Student: What is the target, and where does the binder sit?

Tutor: It is a flavin reductase from Micromonosporaceae, possibly just one domain of it. The site is a mostly helical surface with a short loop, mixing hydrophobic, polar and charged side chains.

Student: Here is the target sequence: MDHVPGRPSWDCLACGKPWPCDPAREELAATLSPTALRTDMWMRLEEAALELPPVPVVELFERFLHWTS

And the starting design, a 90-residue minibinder: QKIKTLEEAIDKALKSKNLEELIKELAKLIEEFKELKKDKAFKHLYKALEALLKIAKEIKKRNPGKSDSEILKEFKEALKDIKEEVKKNQ

Here is the predicted structure of the unmutated complex.
Amino acid sequence: MDHVPGRPSWDCLACGKPWPCDPAREELAATLSPTALRTDMWMRLEEAALELPPVPVVELFERFLHWTS
Amino acid sequence: QKIKTLEEAIDKALKSKNLEELIKELAKLIEEFKELKKDKAFKHLYKALEALLKIAKEIKKRNPGKSDSEILKEFKEALKDIKEEVKKNQ
């Protein structure tokens, strides 16, 4: 089963950890260029921000963006 | 020529001093270049610009009147990434 986010929790459907989990991060980094990866993660951050409970924005940036460096 | 004007519009947004200015500049850019939504080479970059605008509006809504230089820095880094992708698609 692919490591994709369940909605609206954004927990991984395969492993139950917060998406993007480590396997999802590996697969995304293997299939996308660095700038395409960051662009995709910005779009995912926007989707998640609409569905997750309100959290400090720095936590969203750490979860979705900062691992892409 | 059109690509140069998109780069110029991104550069103008990069000069924003706060999140409210960034929102205004992104909104202008998104309307001005809406044709890129259908362009195979640029549609993902257009969608990324839309995502930035939506997130900026949501943050401003949740924290009206709060100026966040660190948050603005993150948006500017994303704009720089998009600008580089625009250049590569020349």
């Amino acid at each position: 089963m692919d490591h994709v986010p369940g909605r609206p929790s954004w927990d991984c459907l395969a492993c139950g950890k917060p998406w993007p989990c480590d396997p999802a991060r590996e697969e995304l980094a293997a299939t996308l260029s660095p700038t395409a990866l960051r662009t995709d993660m910005w779009m995912r951050l926007e989707e998640a921000a609409l569905e997750l409970p309100p959290v400090p924005v720095v936590e969203l940036f750490e979860r979705f963006l900062h691992w892409t460096s | 020529q059109k690509i140069k004007t998109l780069e110029e519009a991104i550069d103008k947004a990069l000069k924003s001093k706060n999140l409210e200015e960034l929102i205004k500049e992104l909104a202008k850019l998104i309307e001005e270049f809406k044709e890129l939504k259908k362009d195979k080479a640029f549609k993902h970059l257009y969608k990324a610009l839309e995502a930035l605008l939506k997130i900026a509006k949501e943050i401003k809504k949740r924290n009206p009147g709060k100026s966040d230089s660190e948050i603005l820095k993150e948006f500017k880094e994303a704009l720089k990434d998009i600008k580089e992708e625009v250049k590569k698609n020349q």

How do they meet?

Tutor: Every structure and binding outcome here is computed, not measured. The binder's third helix lies against target Trp42, Met43, Leu45 and Glu46, while its fourth reaches from target Thr35 and Arg38 to Val57 and Phe61. Each variant edits the current lead and is compared with it.

Student: What happens with Ala48 to Glu and Leu52 to Met?

Tutor: Predicted binding is much stronger, and this variant becomes the current lead. Both edits are in the third helix. Ala48 only grazed target Thr39 and Met43. Glu48 forms a salt bridge with target Arg38, hydrogen bonds to Thr39, including its backbone, and rests against Trp42. Met52 contacts target Trp42 as leucine did. The new polar contacts plausibly explain the gain, though both residues change and the pose shifts.

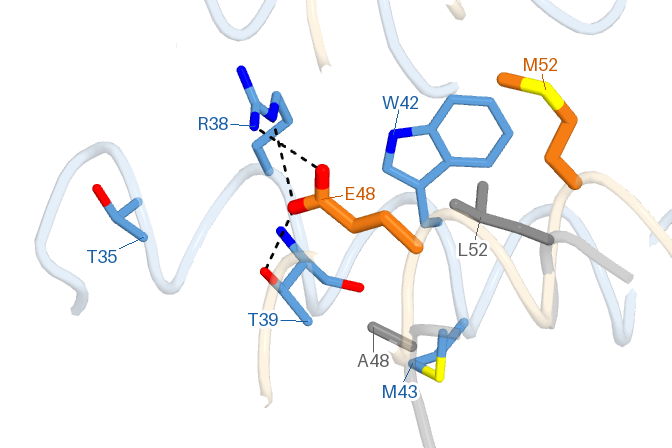
Ala48 to Glu and Leu52 to Met near target Arg38, Thr39 and Trp42, with old side chains gray, new ones orange and target residues blue. Throughout, dashed lines are the polar contacts of just the one model drawn; the text goes by what most predictions agree on, which may be fewer bonds.

Student: How about Glu48 to Met with Ala78 to Met?

Tutor: This variant underperforms badly in silico. Met48 still lies against target Thr39 and Trp42, but the salt bridge and hydrogen bonds go. In the fourth helix, Met78 keeps alanine's contact with target Trp42 and loses Phe61. Hydrophobic contact alone may be insufficient at 48.

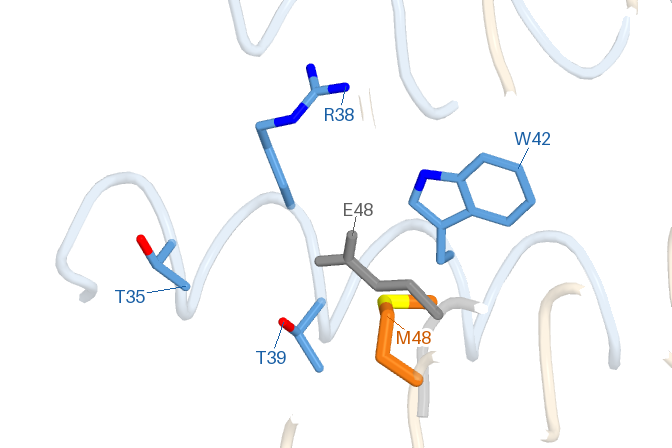
Glu48 to Met beside target Arg38, Thr39 and Trp42.

Student: And Lys47 to Arg with Met52 to Ile?

Tutor: Predicted affinity is lower. Lys47 rested on target Thr39, whereas arginine merely brushes Met43, and binder His44 also leaves Thr39. Ile52 still meets target Trp42. A looser hold on that threonine could be the cost, though isoleucine's branched shape may contribute.

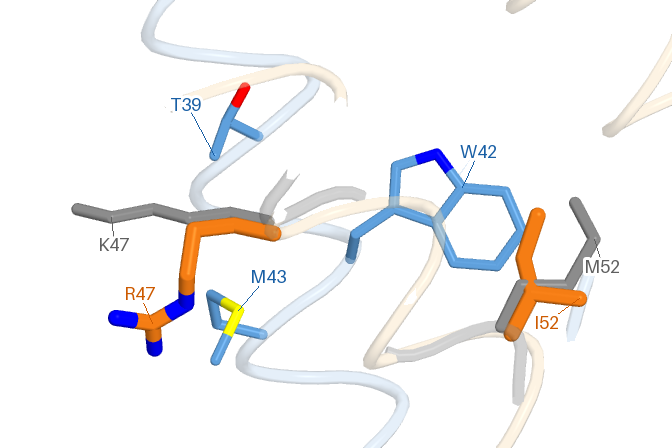
Lys47 to Arg and Met52 to Ile near target Thr39, Trp42 and Met43.

Student: What do His44 to Asn and Glu58 to Asp do?

Tutor: They are predicted to weaken binding considerably. His44 spanned target Thr35 and Thr39; asparagine keeps only Thr39, adding a backbone hydrogen bond. Farther along the third helix, Glu58 lay against target Leu50, which aspartate hardly reaches. Both replacements are smaller, so lost reach is a reasonable explanation.

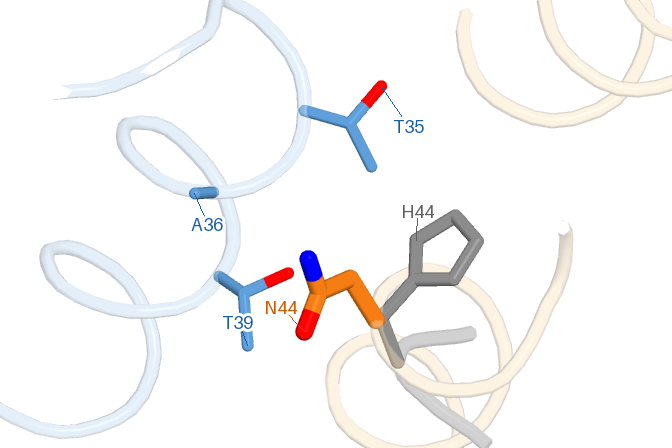
His44 to Asn beside target Thr35, Ala36 and Thr39.

Student: What about Ala51 to Asn with Arg62 to His?

Tutor: Predicted binding is far weaker, and no reliable pose emerges. In the current lead, Ala51 nestles against target Trp42 and Glu46, and Arg62 hydrogen bonds to the backbone of target Ala49, Leu50 and Leu52. Asparagine may crowd the first spot, and histidine may be too short for the second, but the new contacts are unknown.

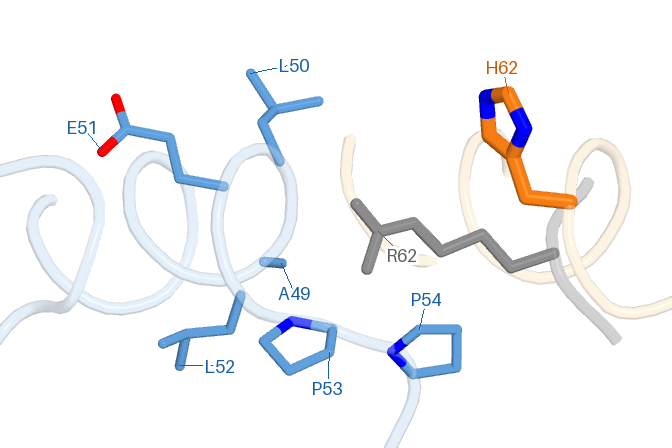
Arg62 to His near target Ala49, Leu50 and Leu52, with the variant laid onto the earlier design's pose.

Student: Suppose we combine Glu48 to Ala and Glu74 to Phe.

Tutor: Predicted affinity is much lower. Ala48 retains only a contact with target Thr39. In the fourth helix, position 74 trades target Val57 and Val58 for Phe61, and the pose shifts. Met52 is still present, which hints that it did not deliver the earlier gain alone, although Phe74 clouds the comparison.

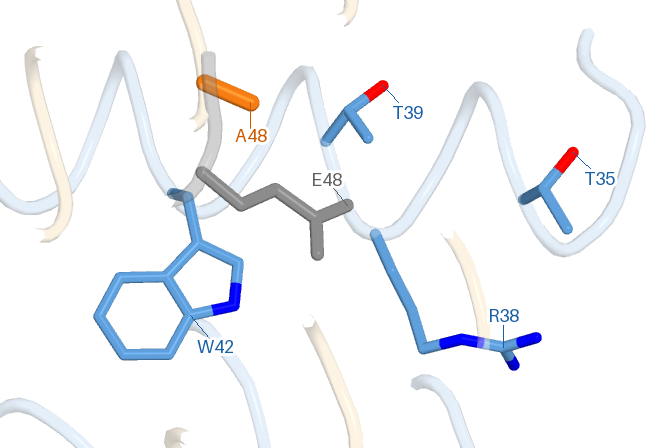
Glu48 to Ala beside target Arg38, Thr39 and Trp42.

Student: How does Glu48 to Asn fare with Glu85 to Asp?

Tutor: It underperforms by a wide margin in silico. Asn48 touches target Thr39 and Trp42 without glutamate's polar bonds. Glu85, in the fourth helix, also paired with target Arg38, but Asp85 hydrogen bonds to Thr35 instead. Losing the salt bridges from both helices probably matters.

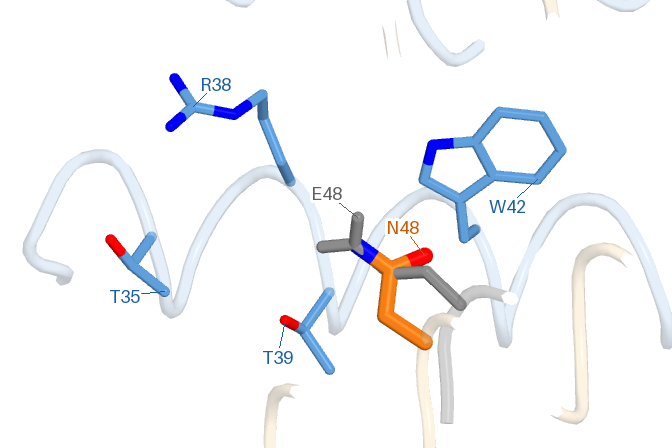
Glu48 to Asn near target Thr35, Arg38, Thr39 and Trp42.

Student: And the binder's Leu45 to Val with Glu48 to Leu?

Tutor: That pair is predicted to weaken binding sharply. Binder Leu45 only skimmed target Arg38, and valine has no lasting contact. Leu48 sits against target Thr39 and Trp42, but its hydrocarbon side chain cannot form salt bridges or hydrogen bonds. That looks like the larger loss, though valine also suits a helix less well.

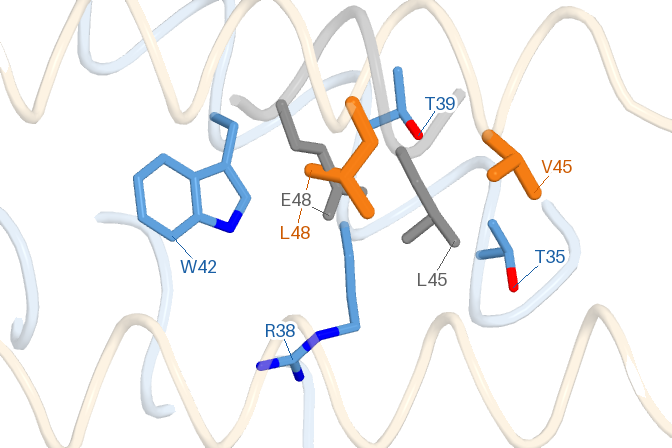
Glu48 to Leu and Leu45 to Val near target Arg38, Thr39 and Trp42.

Student: What comes of Glu48 to Asp with Glu85 to Thr?

Tutor: Predicted binding is much weaker. Asp48 keeps the charge, a hydrogen bond to target Thr39 and contact with Trp42, yet no longer pairs with Arg38. Thr85 has no stable target contact, so its salt bridge goes too. Aspartate is one carbon shorter than glutamate, suggesting that length matters at 48 as well as charge.

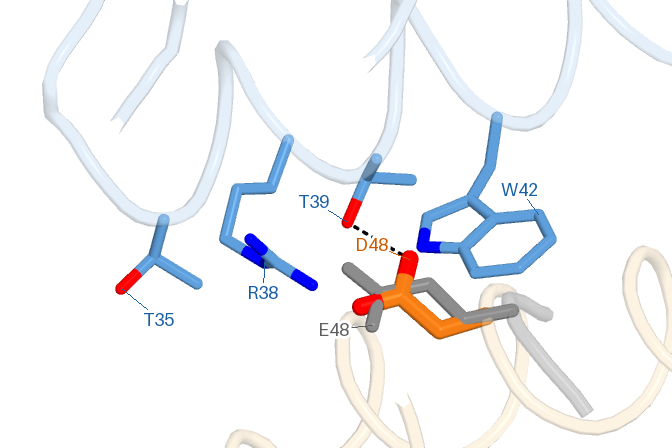
Glu48 to Asp beside target Arg38, Thr39 and Trp42.

Student: What about Glu48 to Thr and Ala51 to Met?

Tutor: The variant underperforms in silico, and it docks differently. Thr48 stays on target Trp42 but leaves Arg38 and Thr39 to hydrogen bond with Glu46. Met51 also keeps target Trp42, exchanging Glu46 for Leu45 and Val57. The new arrangement apparently does not make up for the old contacts.

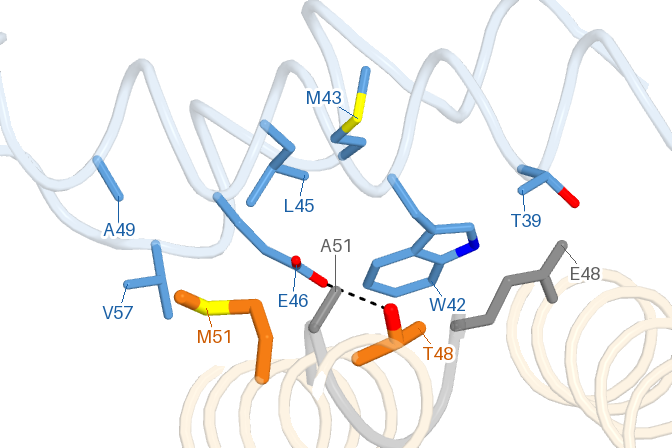
Glu48 to Thr and Ala51 to Met near target Trp42, Leu45, Glu46 and Val57.

Student: How do His44 to Leu and Glu74 to Leu compare?

Tutor: Predicted affinity is far lower. Leu44 keeps target Thr35 and Thr39, adding Ala36 and a backbone hydrogen bond to Thr39. Leu74 moves from target Val57 and Val58 to Phe61. Meanwhile, binder Lys47 leaves target Thr39, and Glu48 loses its bond to that residue's backbone. Disturbing these neighbours may outweigh the added contacts.

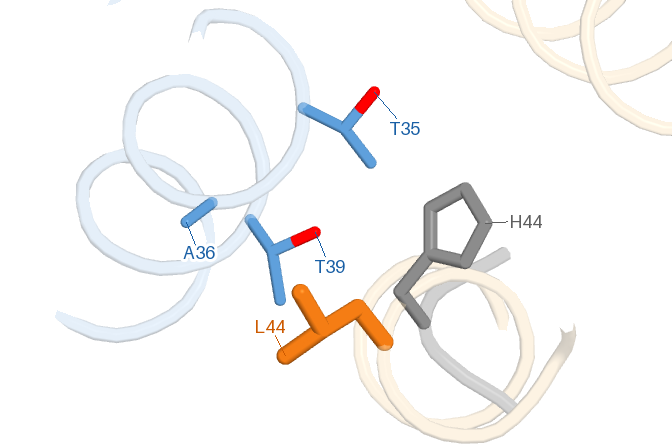
His44 to Leu beside target Thr35, Ala36 and Thr39.

Student: And Glu48 to Pro with Met52 to Tyr?

Tutor: Predicted binding is substantially weaker. Pro48 touches only target Thr39, with no polar bonds, while Tyr52 takes over methionine's contact with Trp42. The pose shifts, and binder His44 and Lys47 come off target Thr39. Proline lacks a backbone amide hydrogen, so it may also distort the helix.

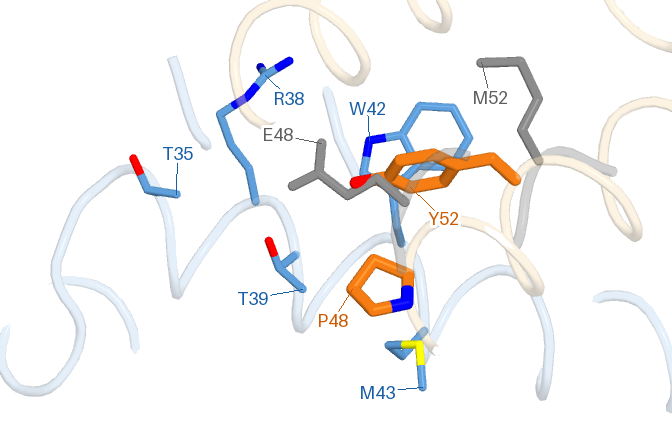
Glu48 to Pro and Met52 to Tyr near target Arg38, Thr39 and Trp42.

Student: What happens with Glu48 to Asn and Arg62 to Val?

Tutor: The variant underperforms heavily in silico, with no dependable pose to inspect. Asparagine lacks the charge that paired with target Arg38, and valine's side chain cannot hydrogen bond to the backbone around target Ala49 as arginine did. The third helix probably loses separate anchors at once.

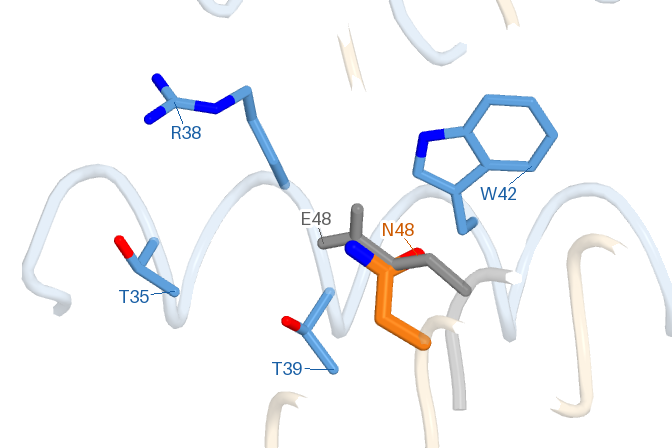
Glu48 to Asn near target Arg38, Thr39 and Trp42.

Student: How about Ile59 to Val with Ile82 to Val?

Tutor: Predicted affinity is markedly lower. Val59 still meets target Val57, and Val82 gives up only isoleucine's faint contact with target Arg38 and Trp42. Elsewhere, binder Arg62 loses its hydrogen bond to target Leu52, and Ala78 leaves target Phe61. The edited residues' contacts hardly explain so large a drop; perhaps the isoleucines support the binder's own fold.

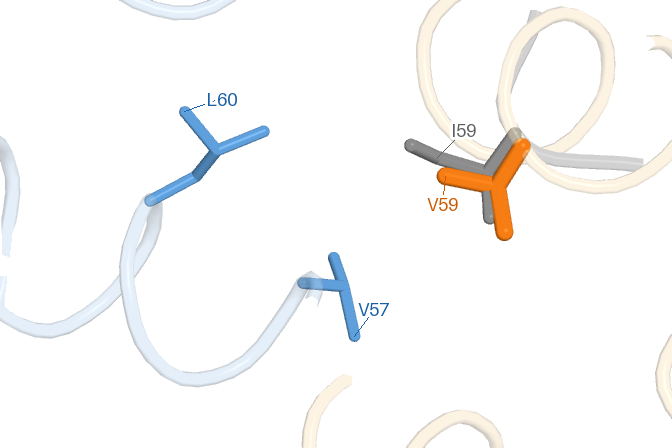
Ile59 to Val beside target Val57 and Leu60.

Student: What do Glu74 to Ala and Glu85 to Asp do?

Tutor: They are predicted to strengthen binding, and this variant becomes the current lead. Ala74 contacts target Phe61 instead of Val57 and Val58, and binder Phe75 replaces Ile59 against target Val57. Asp85 keeps the salt bridge to target Arg38, unlike when it accompanied Asn48. Removing a charge beside a hydrophobic patch may help. Phe and Leu at 74 also reached Phe61, in variants with weaker predicted binding, so small size or the accompanying edits may make the difference.

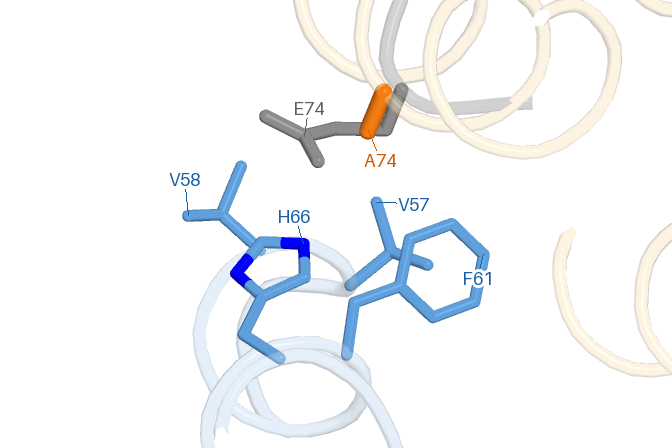
Glu74 to Ala near target Val57, Val58 and Phe61.

Student: And His44 to Leu with Asp81 to Ala?

Tutor: Predicted binding is much weaker. Leu44 again adds target Ala36 and a backbone hydrogen bond to Thr39, while position 81 only grazes target Arg38 before and after. Binder Arg62 loses contact with target Pro54. These changes explain little, though histidine may suit the polar threonines better, and Asp81 may attract the arginine from a distance.

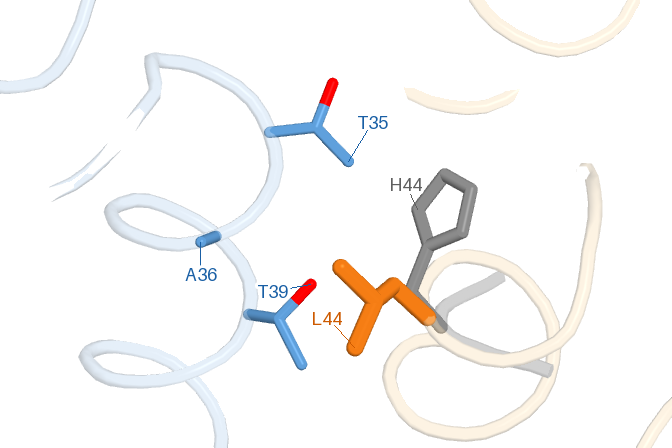
His44 to Leu near target Thr35, Ala36 and Thr39.

Student: Which design comes out best overall?

Tutor: The one carrying Ala48 to Glu, Leu52 to Met, Glu74 to Ala and Glu85 to Asp. It far outperforms the starting design in silico, with a confidently modelled interface.

Its sequence is: QKIKTLEEAIDKALKSKNLEELIKELAKLIEEFKELKKDKAFKHLYKELEAMLKIAKEIKKRNPGKSDSEILKAFKEALKDIKEDVKKNQ

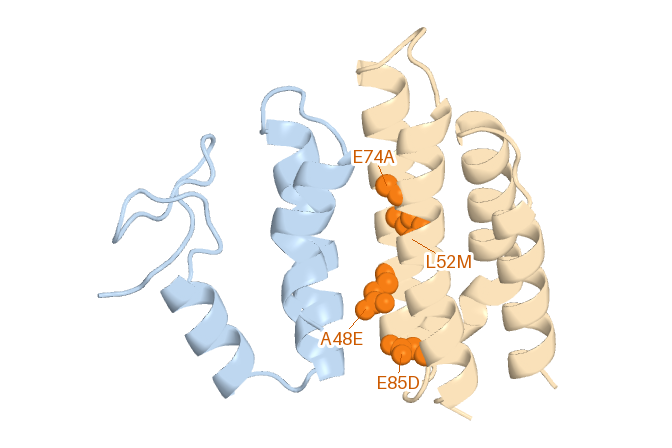
The whole final complex, with the target pale blue, the binder pale orange and side chains that differ from the start as orange spheres.

Student: So what does this target want from a binder?

Tutor: Edits came in pairs, so individual roles are inferred. Most consistently, the predictions favor glutamate at binder position 48, long enough to pair with target Arg38 while hydrogen bonding to Thr39. An acid at 85 meets the same arginine, and binder His44 and Lys47 cover target Thr39.

They also favor nonpolar side chains around target Trp42, supplied by binder Ala51, Met52, Ile55 and Ala78. Binder Lys54 pairs with target Glu46, Glu58 rests on target Leu50, and Arg62 donates hydrogen bonds to the backbone of target Ala49 and Leu52. Binder Ile71, a small Ala74 and Phe75 cover the hydrophobic patch at target Val57 and Phe61.

The predictions argue against shortening or neutralizing binder Glu48, replacing His44 or Arg62, enlarging Ala51, or trimming Ile59 and Ile82 together.